Biochemist: The target is a flavodoxin domain-containing protein from Eubacteriales.

Target sequence: MKTVIVYASKYGCTEQCVSILEQHLKSDVSVCEASQAGKLDLQSFDCIIAGASVYALKLRKEMQAFCTQNESLLLQKKLGLFICCSTPLKQADYIDHFYAPALLEHAIAKANFGGEIHLEKMRWGDRMVMKLVEKSPDFQYPHILEKEIQQFASVINNP

Starting minibinder: MSRKERRLRRYQRRLLRIARRARRRGLDGLAIMAYAEAQNAVPEGSPEAFAALDEVEEILFGN

Structural biologist: All the structures and binding effects we discuss are computed predictions, not measurements.

Biochemist: The first round is L27F/L60N. The binder's loop residue L27 packs against target Y94 and H97, and its L60, in helix 3, against L132 and V133. Is this bad news for binding?

Structural biologist: Yes, very bad, as predicted. No reliable bound pose emerges, so the starting sequence remains the working design. Polar asparagine probably suits that hydrophobic patch poorly, though phenylalanine may contribute.

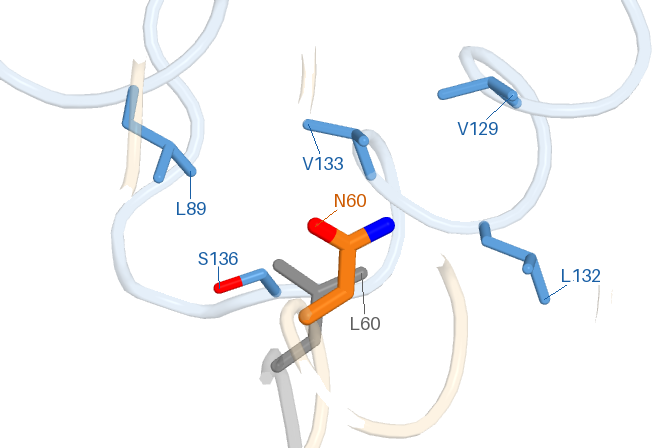
L60N overlaid near target L132 and V133, with the old side chain gray, the new orange and target residues blue. Each close-up shows one of several predicted models, with close polar atoms joined by dashes; the text goes by what most predictions agree on, which may be fewer bonds.

Biochemist: In helix 2, G29 hydrogen-bonds through its backbone to target Y94, and N40 bonds to G125 and D126. Loop residue P43 grazes W124. Does G29H/N40Y/P43F gain or lose affinity?

Structural biologist: It loses much of its predicted affinity, and its placement is uncertain. Tyrosine may be too long to reproduce asparagine's hydrogen bonds.

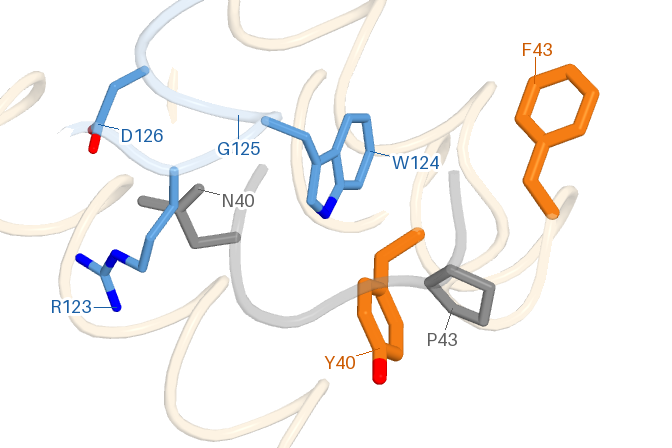
N40Y/P43F overlaid near target R123 through D126.

Biochemist: Also in helix 2, L30 contacts target L57, Y94 and F98, while E37 hydrogen-bonds to Y55 and forms a salt bridge with R123. Does L30A/E37D weaken or strengthen binding?

Structural biologist: It weakens modelled binding sharply, leaving no trustworthy pose. Both side chains shorten, plausibly opening a cavity and pulling the carboxylate away from its partners.

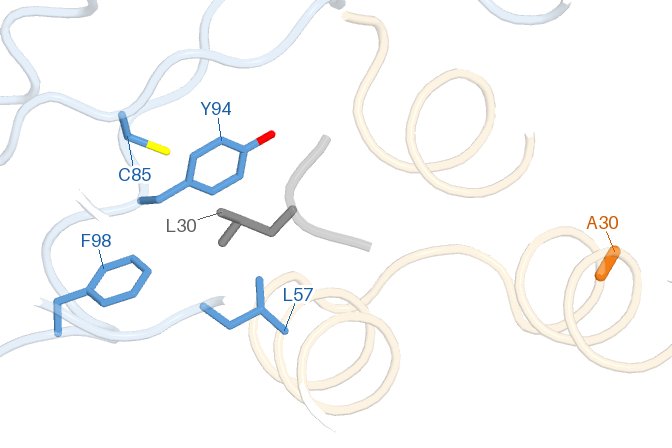
L30A overlaid near target L57, Y94 and F98.

Biochemist: A36F/N40K/E44R replaces that asparagine, a helix 2 alanine against target V129, and a loop glutamate against W124. Should I expect binding to stay intact or change?

Structural biologist: Expect a large change for the worse, with no dependable pose. Phenylalanine may crowd V129, and the added positive charges could repel target R123.

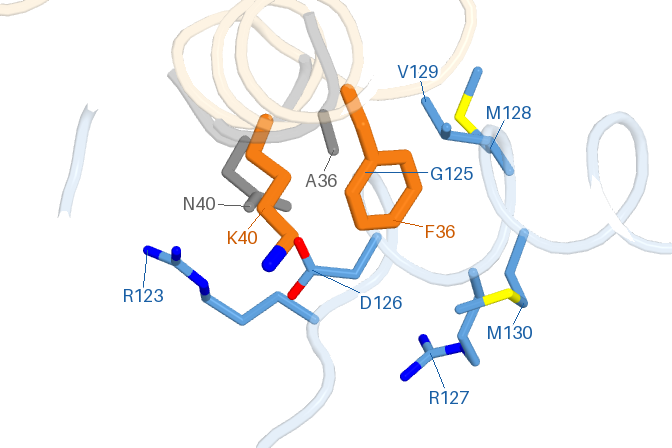
N40K/A36F overlaid near target R123, D126 and V129.

Biochemist: G29R/E57K alters the glycine bonded to target Y94 and a helix 3 glutamate that brushes L132. Does it impair binding?

Structural biologist: Yes, severely in the prediction, which cannot place the binder reliably. A backbone approaching the target so closely may leave no room for arginine.

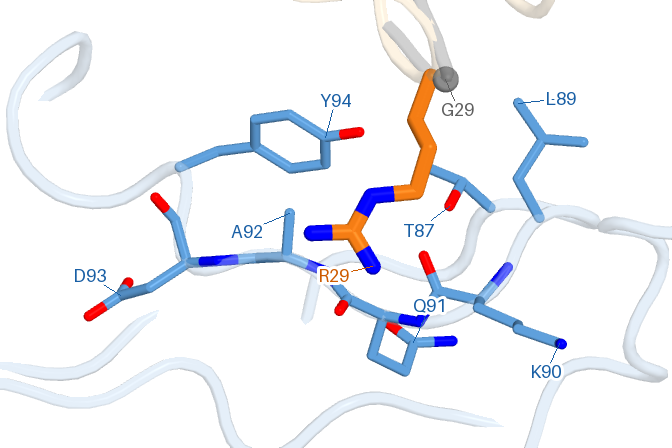
G29R overlaid near target L89 through Y94.

Biochemist: In helix 1, I18 rests on target L57, which A19 only skims. Is I18V/A19R bad news?

Structural biologist: Yes, predicted binding falls steeply and the pose is unresolved. Valine could lose some packing, but such modest contacts hardly explain the size of the drop.

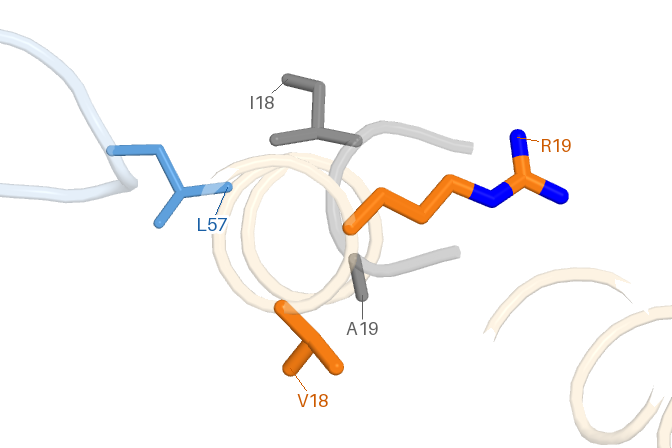
A19R/I18V overlaid near target L57.

Biochemist: The binder's E44 and helix 3 residue A49 lie against target W124, and G45 just reaches it. Tell me whether E44F/G45L/A49W gains or loses affinity.

Structural biologist: It loses heavily in the model, with no credible pose. Tryptophan offers a broad packing surface, but three bulky replacements may overcrowd it or distort the binder's loop.

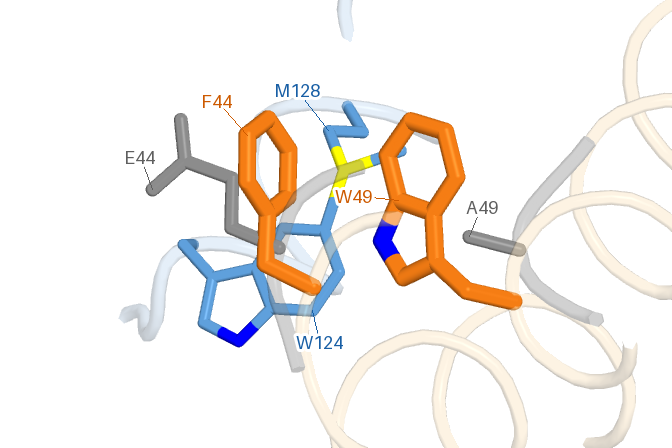
E44F/A49W overlaid near target W124 and M128.

Biochemist: In helix 3, L53 and V56 both contact target V129 and L132, and L53 also meets M128. Does L53Y/V56I weaken or strengthen binding?

Structural biologist: Predicted binding weakens greatly, and no convincing complex forms. These facing helices may already fit too snugly for larger side chains.

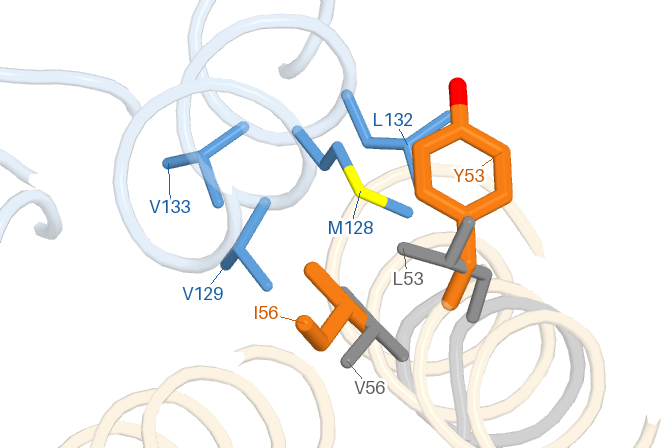
L53Y/V56I overlaid near target M128, V129 and L132.

Biochemist: E37W/N40W replaces the binder's polar links to target Y55, R123, G125 and D126. Should binding hold or change?

Structural biologist: It is predicted to change, much for the worse, with the pose in doubt. Tryptophans cannot preserve the salt bridge and probably disrupt the hydrogen bonds too.

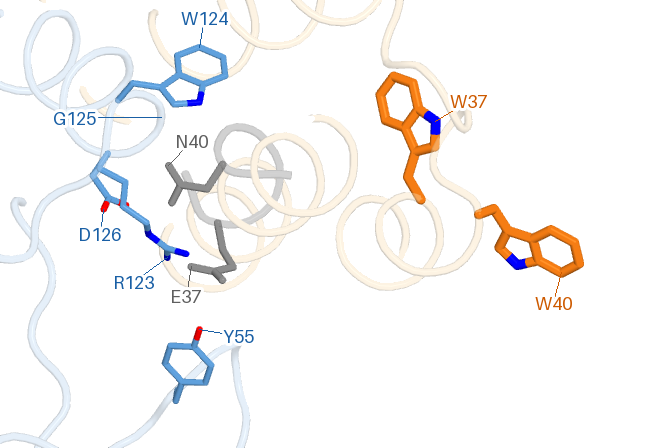
N40W/E37W overlaid near target Y55, R123 and D126.

Biochemist: I18 touches target L57, V56 touches V129 and L132, and the binder's F61, late in helix 3, touches K135 and S136. Does I18M/V56L/F61M impair binding?

Structural biologist: Yes, modelled binding is badly impaired, with no reliable placement. All three stay hydrophobic, so shape may matter, but the contacts identify no culprit.

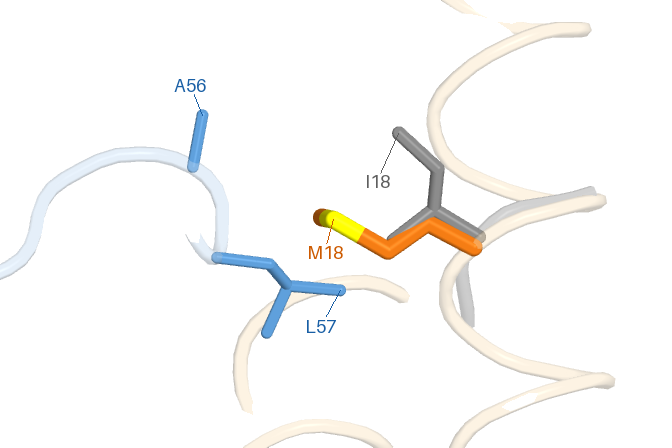
I18M overlaid near target A56 and L57.

Biochemist: I18L/A34F changes the isoleucine against target L57 and a helix 2 alanine with no consistent target contact. Is that bad news?

Structural biologist: Yes, the predicted loss is large and the pose indeterminate. The contacts don't explain it, though phenylalanine might disturb the binder's own packing.

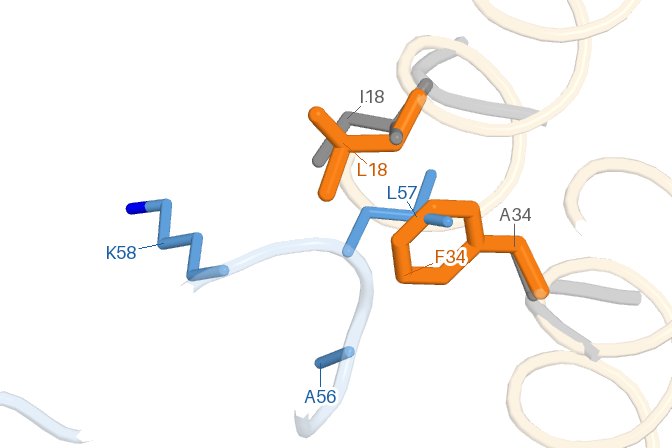
I18L/A34F overlaid near target A56, L57 and K58.

Biochemist: A36F/E44D/L53I alters the binder's contacts with target V129, W124 and the M128/V129/L132 patch, respectively. Does it gain or lose affinity?

Structural biologist: It loses a great deal of computed affinity and lacks a dependable pose. Both A36F variants fare poorly, consistent with limited space there, though neither isolates that swap.

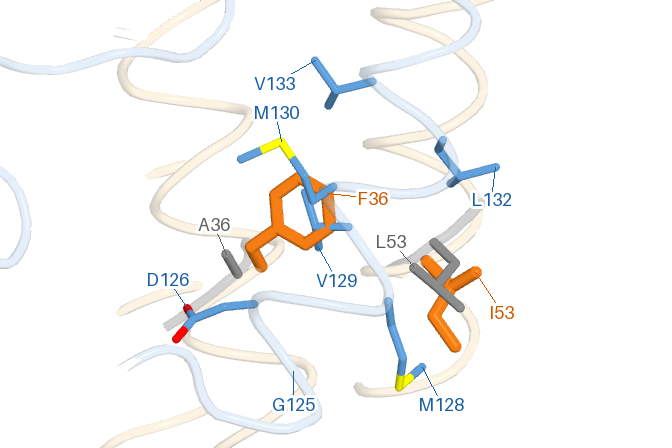
A36F/L53I overlaid near target M128, V129 and L132.

Biochemist: G29E/N40E/S46D replaces the residues bonded to target Y94, G125 and D126, plus a loop serine with no lasting contact. Does binding weaken or strengthen?

Structural biologist: It weakens drastically in the model, and the binder's position is unclear. Glutamate at 40 could repel target D126, while position 29 may again be crowded.

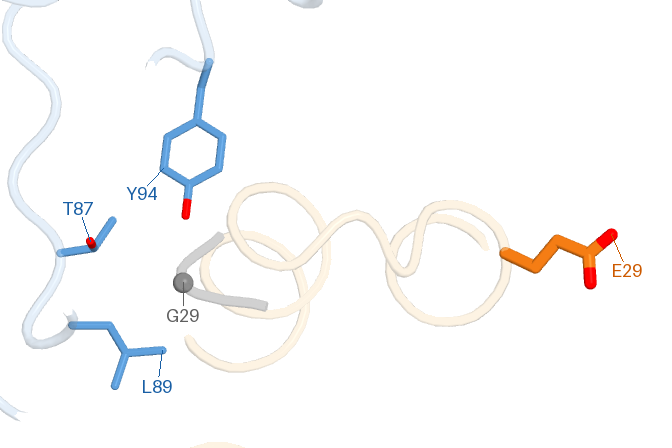
G29E overlaid near target T87, L89 and Y94.

Biochemist: In helix 2, M33 packs against target T87 and P88, Q39 against G125, and N40 supplies its hydrogen bonds. Should M33Y/Q39W/N40S leave binding intact or change it?

Structural biologist: Expect it to become far worse, without a trustworthy pose. Serine may fall short of asparagine's partners, and the large rings may not fit.

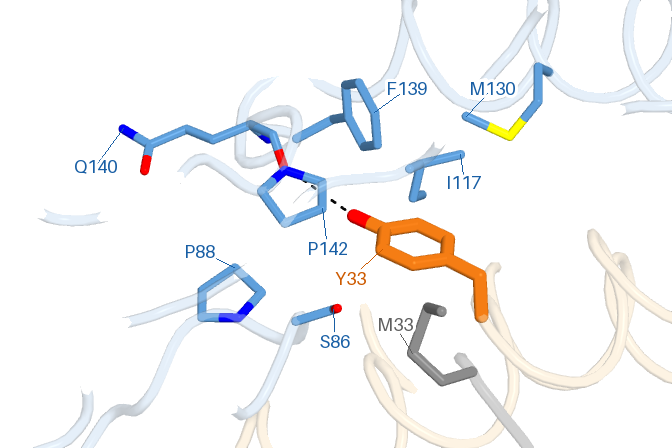
M33Y with target residues including S86, P88 and M130.

Biochemist: E37S/N40E again changes the pair that meets target Y55, R123, G125 and D126. Does it impair binding?

Structural biologist: Yes, the predicted damage is severe and the pose uncertain. Serine gives up the salt bridge, and glutamate probably makes a poor neighbour for target D126.

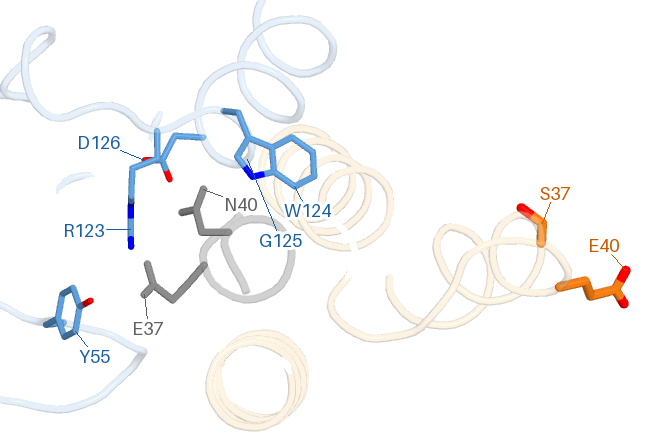
N40E/E37S overlaid near target Y55, R123 and D126.

Biochemist: L27M/E44K changes the loop residues against target Y94 and H97, and against W124. Is that bad news?

Structural biologist: Yes, computed binding drops sharply, with no settled pose. Lysine near target R123 might be unfavorable, but uncharged and acidic replacements at 44 also appear in poor variants, so the cause is unclear.

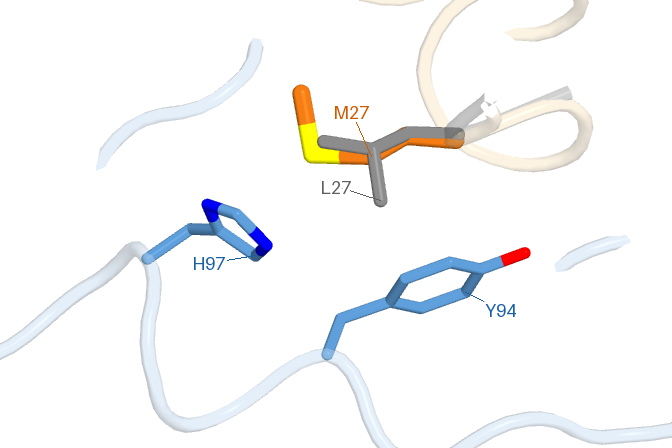
L27M overlaid near target Y94 and H97.

Biochemist: M33H/Q39M replaces the methionine against target T87 and P88 and the glutamine against G125. Tell me whether it gains or loses affinity.

Structural biologist: It gains substantially in predicted affinity and becomes the working design. H33 packs against target L57 and hydrogen-bonds to Y94, while M39 spreads across W124, G125 and M128. A compact polar ring and a flexible hydrophobic chain plausibly fit these spots better, though neither swap is isolated.

Elsewhere, the binder's L30 gains contact with target H97, E37 with A56, and F50 with W124. Its I18 leaves target L57, and L27 leaves Y94 and H97.

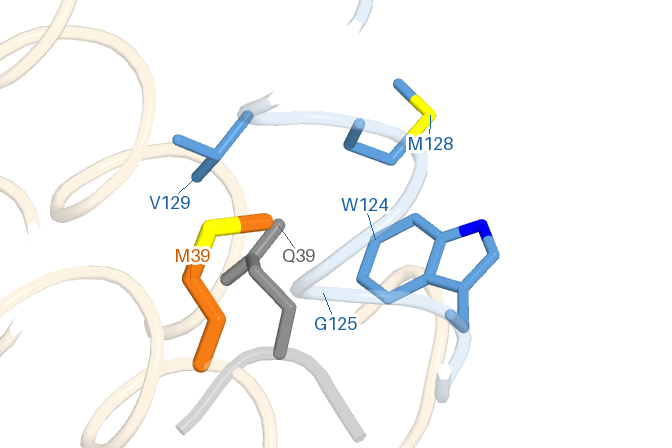
Q39M with target W124, G125, M128 and V129.

Biochemist: On that background comes Y11R/L27N/A38Y. Y11, in helix 1, grazes target A56, while L27 and helix 2 residue A38 make no consistent contact. Does binding weaken or strengthen?

Structural biologist: It strengthens greatly in the prediction, so these swaps are kept too. N27 only brushes target D93 and Y94, Y38 makes no stable contact, and R11 sits near the like-charged K58. Those contacts don't explain the gain. The effect may be indirect, since the binder's H33 now also packs against target Y94, and E37 against L57.

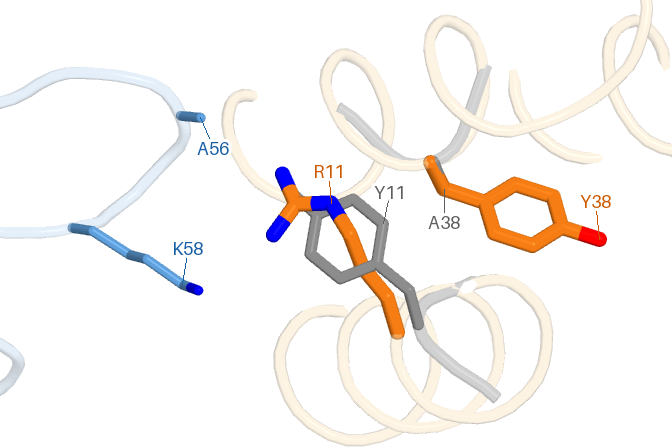
Y11R/A38Y with target A56 and K58.

Biochemist: Which design is best overall?

Structural biologist: The one carrying Y11R/L27N/M33H/A38Y/Q39M, whose predicted binding far exceeds the start's and whose interface is modelled with confidence.

Final sequence: MSRKERRLRRRQRRLLRIARRARRRGNDGLAIHAYAEYMNAVPEGSPEAFAALDEVEEILFGN

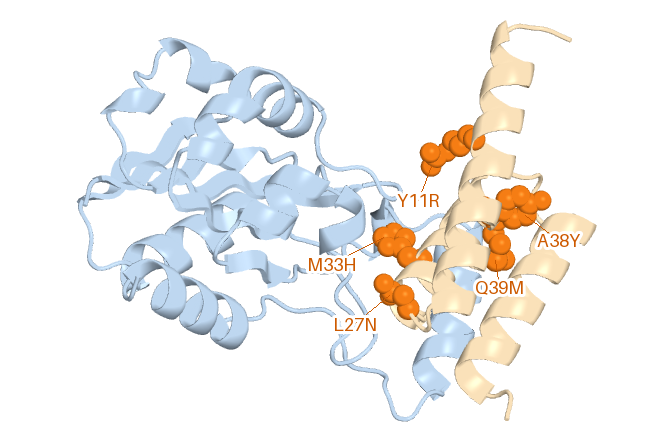
The final complex, target pale blue and binder pale orange, with side chains changed from the start as orange spheres.

Biochemist: What does this target want from a binder?

Structural biologist: The predictions favor a close-fitting hydrophobic face against target W124, M128, V129, L132 and V133. The binder supplies small alanines at 36 and 49, flexible M39, aliphatic L53, V56 and L60, and aromatic F50 and F61. Around target Y94 and H97, they favor keeping G29 and hydrophobic I18 and L30, with H33 adding a hydrogen bond. They also favor retaining E37 for its salt bridge to target R123, and N40 for its hydrogen bonds to G125 and D126.

They argue against bulk at 29, 36 or 49, reshaping the helix 3 contacts, and replacing E37 or N40. Since every swap comes with others, these preferences remain inferences about individual positions.